# Redesigning a minibinder against a Pasteurellaceae N-acetyltransferase

The target, an N-acetyltransferase from Pasteurellaceae: MNWREEPLNKGHNRTSFDCGNDDLNHFLRHYARQSHSKNTSKTYVAIDDQTDGIIGFYTITLGSVSPKSAPIEFSRRFGGHSLPLFTLARLAVDKKYQGKGLGGQLLLKAAKRCFAVSAQVGGIGLFIEAKNQDGANWYRLFGGVPLIDEPCALILPFSSLNAVLK

The starting binder, 73 residues long: FNEEIARRIFREILKRLKKALGYSPDANEDAKEALRWALRVQLRYLMRALKDYLSEEELERLVEIHREVMEEI

Here is the predicted structure of the unmutated complex.
Amino acid sequence: MNWREEPLNKGHNRTSFDCGNDDLNHFLRHYARQSHSKNTSKTYVAIDDQTDGIIGFYTITLGSVSPKSAPIEFSRRFGGHSLPLFTLARLAVDKKYQGKGLGGQLLLKAAKRCFAVSAQVGGIGLFIEAKNQDGANWYRLFGGVPLIDEPCALILPFSSLNAVLK
Amino acid sequence: FNEEIARRIFREILKRLKKALGYSPDANEDAKEALRWALRVQLRYLMRALKDYLSEEELERLVEIHREVMEEI
């Protein structure tokens, strides 16, 4: 499956995308472009090279995590300050393309993008709120670390990428 | 420490990751990179779990065996 990543723009056809979650479909169709142009979030789409259709997307915003909520390994290193994070607000794959590894590819693209930006502005990883425990377990495969009191909320540290970049 | 057993464990981990990530035999390079990412994370988890039970030399052998299994991707 050959695809390319593009920042969301007005030329993309968003109407046929269906990931099986109405809130995510609705966001892509009706709010993603407005949020992108207003800089309240940024959305990146996966485009199938053969159909030019959107087959997946992810959305990044800014955020931070309270030191009280941080896993002990992070609070020990960052001494009582809020943790600067990029929020992976949304990650979705079209139903027709699920089960083919696209989700992991999109997560890697999002992590690499935010890691590159962090060289200029700071940031130690991604903050992710999984929909359920299965989603949280999926993010743990890539090094996500659950918050103390919120097992479906995770920090995916950029240090996890050291395993990829080496 | 038994290297054959360690190799079988990493191959089983790889098999389970392929299933969990939806990996297919015709996967492109991006899919393989994501799978390698997840496999290396599993090595880090295993190293943390075993650091008090294995020697430094045995831990280094785990890293080498993991690399050999990684090359099968």

The site centered on two helical stretches of the target, Gly104 to Lys112 and Trp138 to Phe142, together with the segment from Leu156 to Leu165. A loop around Gly101 and the N-terminal Met1 also took part. The binder lay against this surface mainly with its second helix, joined by the end of its first helix and the connecting loop.

Every structure and outcome here was computed, and none was measured in an assay. Each trial made substitutions in the best design so far, the incumbent, and was compared with it.

Trial 1. L21W + W37M changed the binder's Leu21, which touched the target's Trp138 and Phe142 and made a backbone hydrogen bond with Gly101, and its Trp37, which sat among Leu107, Leu108, Phe142, Leu156, Leu161 and Val164. Against the incumbent, predicted binding was far weaker. The model could no longer place the binder reliably, so there were no new contacts to read. Methionine may have underfilled the hydrophobic pocket, or tryptophan may have crowded position 21.

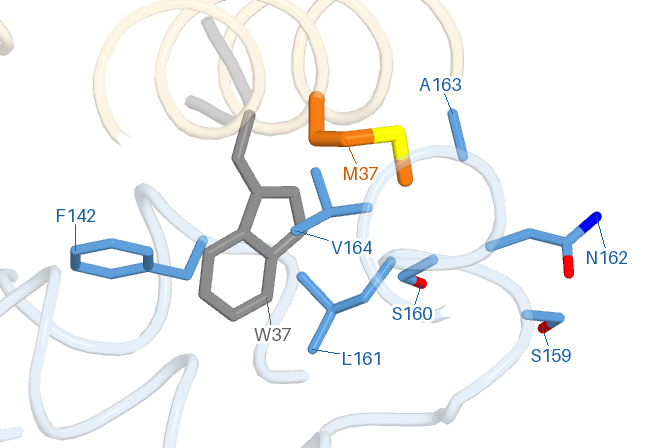
W37M near the target's Phe142 and Ser159 to Val164, with the old side chain in gray, the new one in orange and target residues in blue. These views use one predicted model apiece and draw its polar contacts as dashes; the description keeps to bonds found in a majority of the models.

Trial 2. A31G + M47A trimmed two side chains on the second helix: Ala31 rested against the target's Gln105, while Met47 had no lasting contact with the target. Predicted affinity increased, and the variant became the incumbent. Gly31 only grazed Gln105, and Ala47 met Leu165. The binder's Asn28 gained a hydrogen bond to Gln105, and its Asp30 a salt bridge to Lys109. Smaller side chains may have let the helix settle more comfortably, though neither substitution could be credited alone.

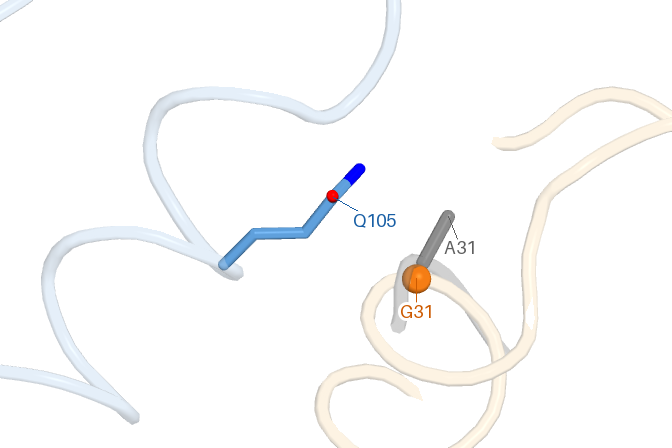
A31G beside the target's Gln105.

Trial 3. G22D + N28D altered the binder's loop, where Gly22 made a backbone hydrogen bond with the target's Gly101, and Asn28 bonded to Gln105 and the backbone of Met1. The pair seemed to hurt predicted binding. Asp22 kept its bond and reached Gly99, but Leu21 lost its own bond to Gly101, and Asp28 merely brushed Met1, Trp3 and Gln105. Aspartate lacks asparagine's side-chain hydrogen bond donor, a plausible cause, although the change at 22 may have contributed.

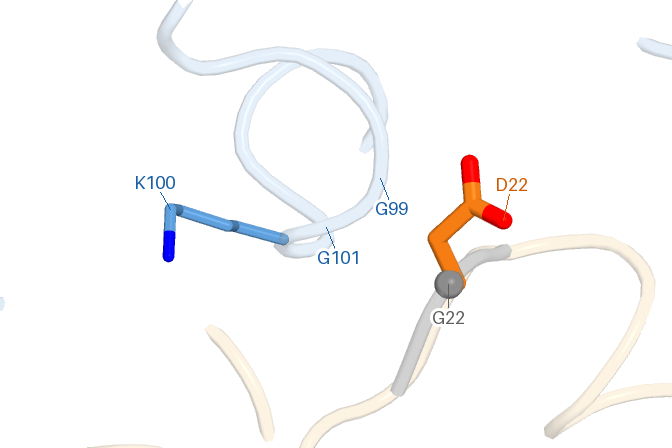
G22D beside the target's Gly99, Lys100 and Gly101.

Trial 4. W37Y replaced the binder's pocket tryptophan, which in the incumbent also hydrogen bonded to the target's Ser160. The variant was predicted to bind much worse. Tyr37 still touched Leu108, Phe142 and Leu161 and bonded to the backbone of Phe142, but it lost Leu107, Leu156 and Ser160. An aromatic ring alone was apparently not enough: the pocket seemed to suit the breadth of the indole and the placement of its NH.

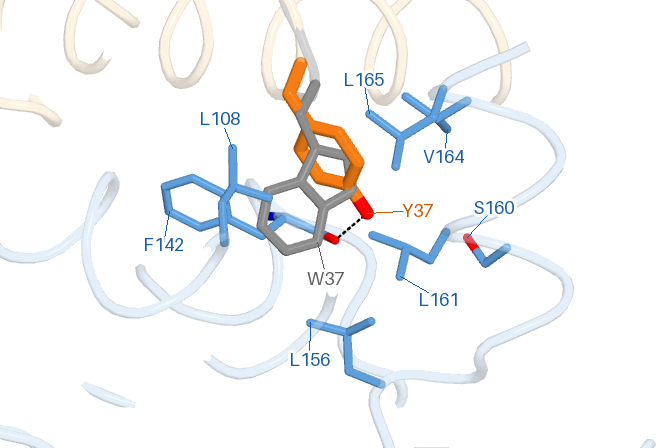
W37Y among the target's Leu108, Phe142, Leu156, Ser160 and Leu161.

Trial 5. D30T replaced a binder aspartate that lay against the target's Gln105 and formed a salt bridge with Lys109. All told, the variant was predicted to bind more strongly, and it took over as incumbent. Thr30 kept the Gln105 contact and gave up the salt bridge, so the contacts did not explain the gain. Exposed salt bridges often contribute little, and a neutral side chain may have been easier to shield from water.

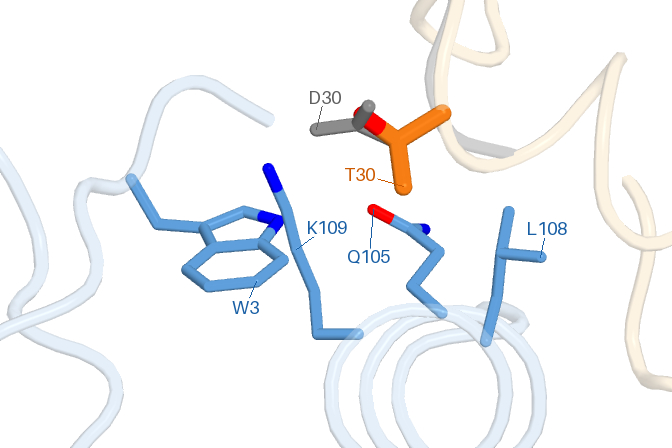
D30T near the target's Trp3, Gln105, Leu108 and Lys109.

Trial 6. G22N + D52P changed the loop glycine bonded to the target's Gly101 and an aspartate that stayed clear of the target. Set against the incumbent, the computed result was roughly equivalent, so neither was kept. Asn22 held the backbone bond and added contact with Gly99, while Pro52 stayed off the interface. The binder's Leu21 and Tyr45 lost their bonds to Gly101 and Arg140, perhaps offsetting any benefit.

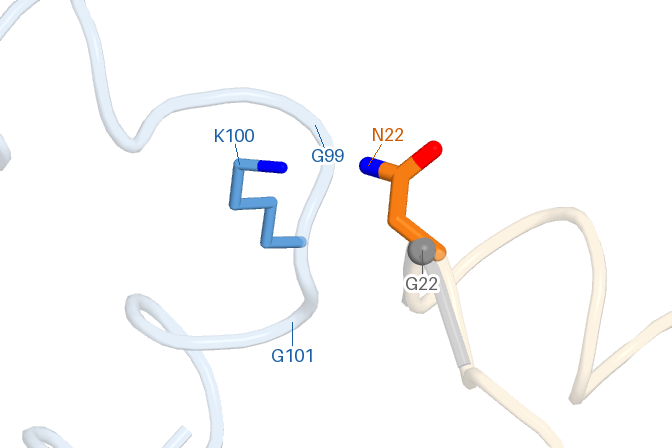
G22N against the target's Gly99 to Gly101.

Trial 7. G22N + I65V paired the same substitution beside Gly101 with a shortening of Ile65, a third-helix residue outside the interface. Predicted affinity about matched the incumbent's. Asn22 again reached Gly99 as Leu21 lost its bond to Gly101, and Val65 remained uninvolved. The loop appeared to exchange one interaction for another.

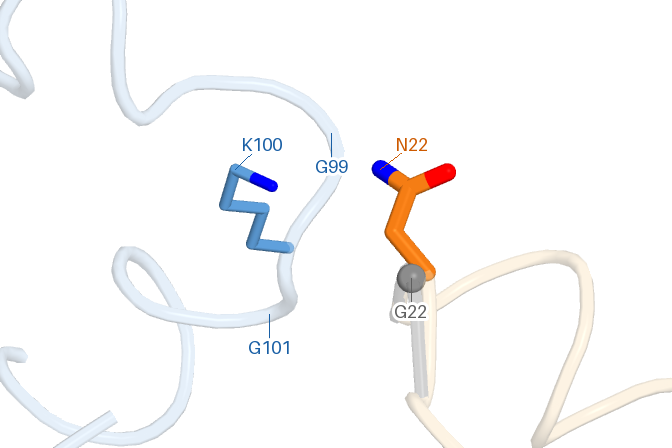
G22N and the target's Gly99, Lys100 and Gly101.

Trial 8. G31S + R40W enlarged the binder's Gly31, which skimmed the target's Gln105, and replaced Arg40, which touched Ala163 and hydrogen bonded to the backbone of Leu161. In the prediction, this appeared to harm binding. Ser31 pressed against Gln105, and Trp40 lay on Ser160 and Ala163 without the Leu161 bond. The binder's Gln42 also lost its bond to Leu141. A rigid ring probably stood in poorly for arginine's long, flexible donor, though serine's share was unknown.

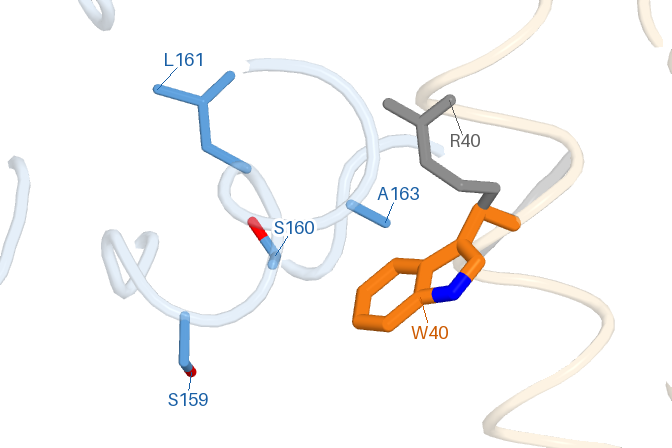
R40W near the target's Ser159, Ser160, Leu161 and Ala163.

Trial 9. L17K put a charge on the binder's first helix, where Leu17 leaned on the target's Leu141. The variant was expected to bind worse. Lys17 still reached Leu141, but Gln42 and Tyr45 lost their hydrogen bonds to the backbones of Leu141 and Arg140. Lysine likely made a poor partner for the nonpolar patch and unsettled the neighboring bonds.

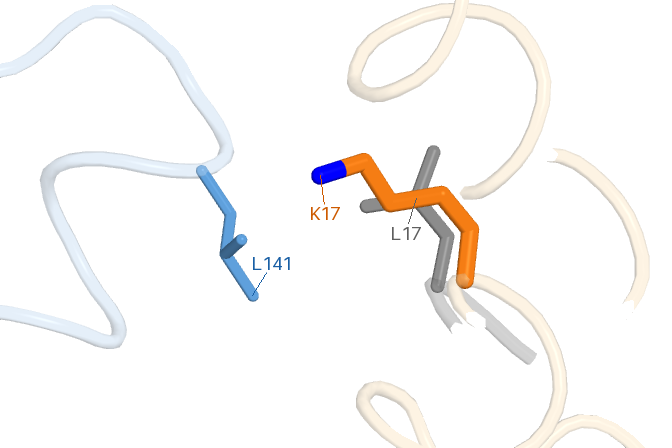
L17K beside the target's Leu141.

Trial 10. W37L + L59V shrank the binder's pocket tryptophan and a third-helix leucine that just reached the target's Leu165. Overall, the variant was modelled as binding far more weakly. Leu37 touched only Phe142, Leu161 and Val164, with no bond to Ser160, and Val59 fell out of contact. Given W37Y, losing the tryptophan was the likelier cause.

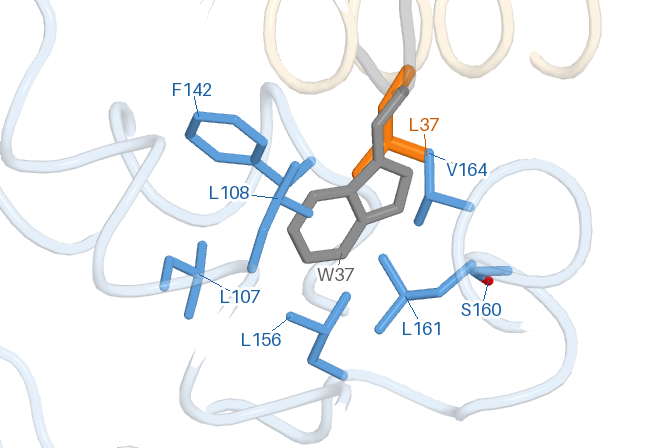
W37L among the target's Leu107, Leu108, Phe142, Leu156, Ser160, Leu161 and Val164.

Trial 11. G22N alone replaced the glycine whose backbone paired with the target's Gly101. Compared with the incumbent, predicted binding was essentially equivalent. Asn22 kept that bond and touched Gly99, while the binder's Leu21 traded its Gly101 bond for contact with Trp138. Since the bond at 22 used the backbone, it evidently did not require glycine.

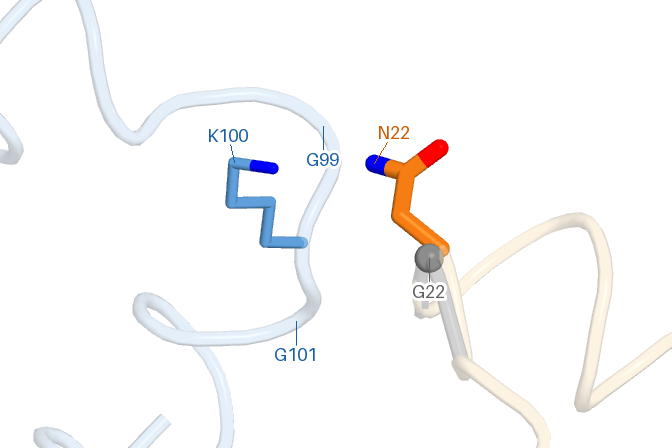
G22N next to the target's loop from Gly99 to Gly101.

Trial 12. E12R + G22N reversed the charge of Glu12, a first-helix residue with no regular target partner, and again replaced the glycine at Gly101. Computed affinity stayed about level. Arg12 found no partner either, presumably leaving its charge of little consequence. Asn22 touched Gly99, and Leu21 again let go of Gly101.

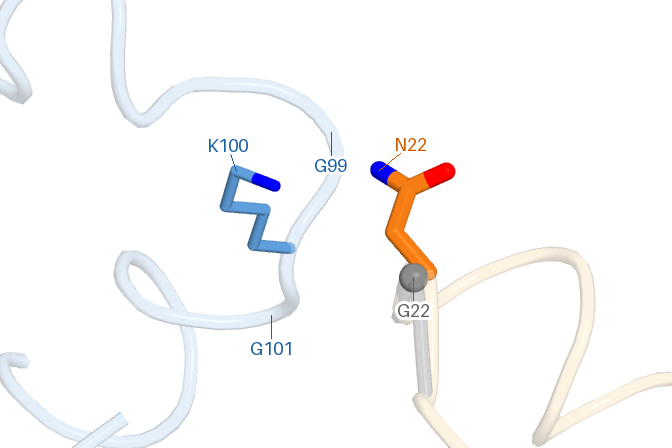
G22N facing the target's Gly99, Lys100 and Gly101.

Trial 13. I65V alone removed a methyl group from a binder residue away from the target. It seemed not to matter for predicted binding. Val65 also stayed clear, and the small change apparently left the binding face intact.

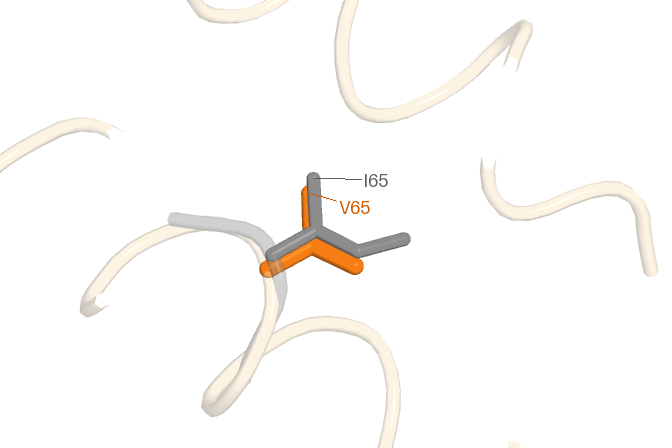
I65V, with no target residue near enough to draw.

Trial 14. K15R + G22N changed a first-helix lysine outside the interface along with the glycine bonded to Gly101. The variant was predicted to bind about as well as the incumbent. Arg15 kept the positive charge and gained no contact, while the loop shifted as it had with G22N alone, which probably explained the similar result.

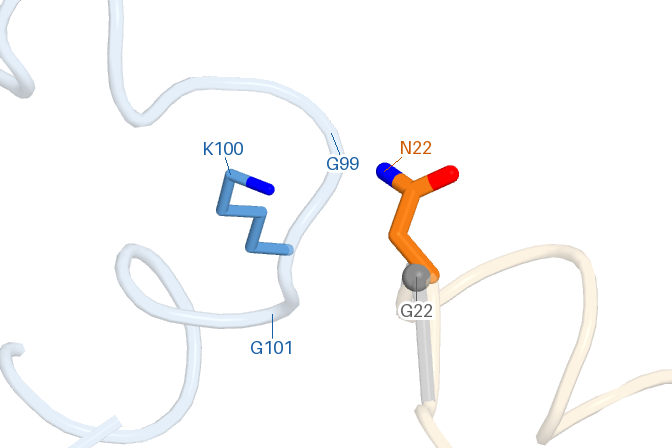
G22N alongside the target's Gly99 to Gly101.

Trial 15. R48E reversed a charge on the binder's second helix, where Arg48 had no persistent target contact. On balance, the variant was predicted to bind no differently. Glu48 formed no lasting interaction either, suggesting that this position lay beyond the working part of the helix face.

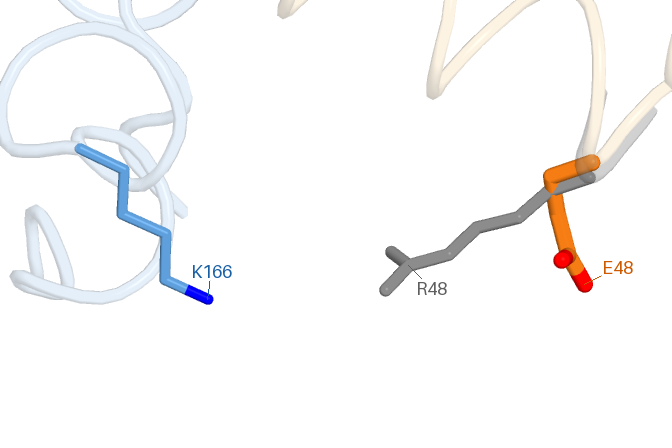
R48E near the target's Lys166.

Trial 16. R40Y replaced the binder arginine that touched the target's Ala163 and bonded to the backbone of Leu161. Relative to the incumbent, modelled binding was weaker. Tyr40 spread over Ser160, Asn162 and Ala163, but the Leu161 bond vanished. As in the R40W variant, Gln42 lost its bond to Leu141 and Val63 lost contact with Leu165. An aromatic ring here seemed to disturb the wider interface.

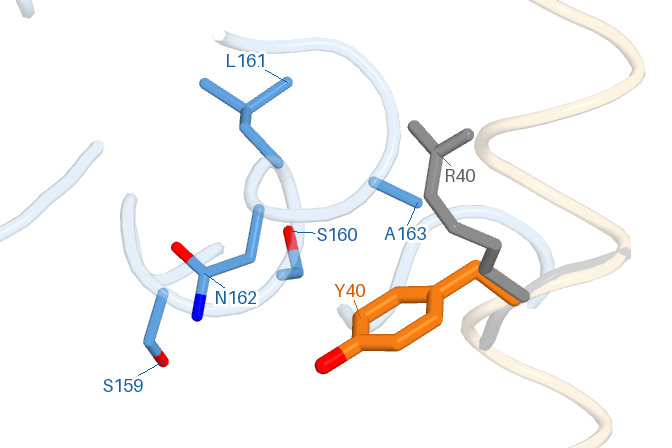
R40Y beside the target's Ser159 to Ala163.

Trial 17. E71K reversed a charge near the binder's C-terminus, where Glu71 did not engage the target. Expected affinity was about the same as the incumbent's. Lys71 was likewise out of reach, probably too distant for its charge to count.

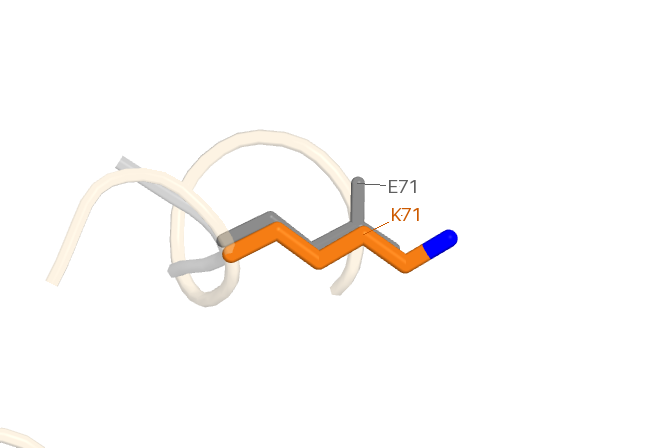
E71K, with no target residue close enough to show.

Trial 18. A20Y + A34L enlarged two binder alanines: Ala20 lightly touched the target's Trp138 and Leu141, and Ala34 sat against Gly104. Together they looked harmful to predicted binding. Tyr20 made fuller contact with both neighbors, and Leu34 extended to Gln105, Leu108 and Phe142. Yet the binder's Gly22 and Asn28 lost their bonds to Gly101 and Gln105. The added bulk may have levered the loop away, though either substitution could have been responsible.

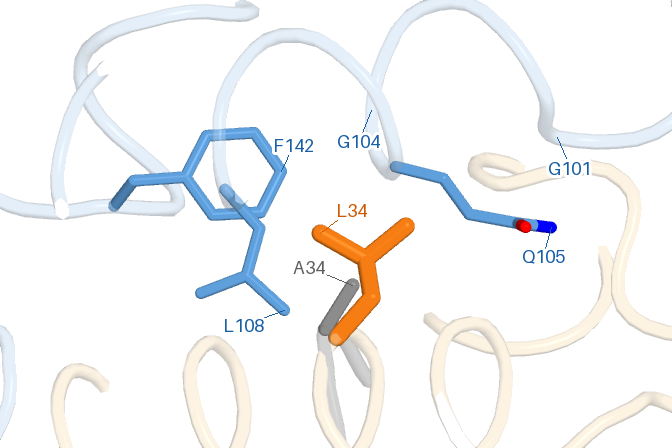
A34L among the target's Gly101, Gly104, Gln105, Leu108 and Phe142.

The best design came from trial 5 and carried D30T + A31G + M47A. It was predicted to bind far better than the starting design, with a confidently modelled interface.

Its sequence: FNEEIARRIFREILKRLKKALGYSPDANETGKEALRWALRVQLRYLARALKDYLSEEELERLVEIHREVMEEI

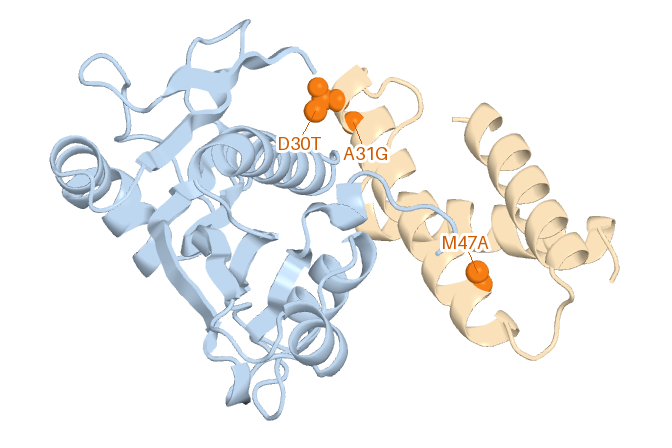
The final complex, with the target in pale blue, the binder in pale orange and side chains that differ from the start as orange spheres.

Above all, the predictions favored tryptophan at binder position 37, filling the target's pocket of Leu107, Leu108, Phe142, Leu156 and Leu161 while bonding to Ser160. Every variant without it fared far worse. Around it, they favored nonpolar Leu17 against the target's Leu141, and the best design kept Leu21, Ala38 and Val41 against Phe142.

They also favored keeping polar links around that core. The binder's Arg40, Gln42 and Tyr45 bonded to the target backbone, its loop held Gly101, Met1 and Gln105, and its Glu33 paired with Lys112. Neutral threonine was preferred to aspartate at 30. Small residues at 31 and 47, and alanines at 20 and 34, were favored as pairs.

The predictions argued against aromatics at 40, lysine at 17, aspartates at both 22 and 28, and extra bulk at both 20 and 34. Asparagine at 22 and the changes tried away from the interface made little predicted difference.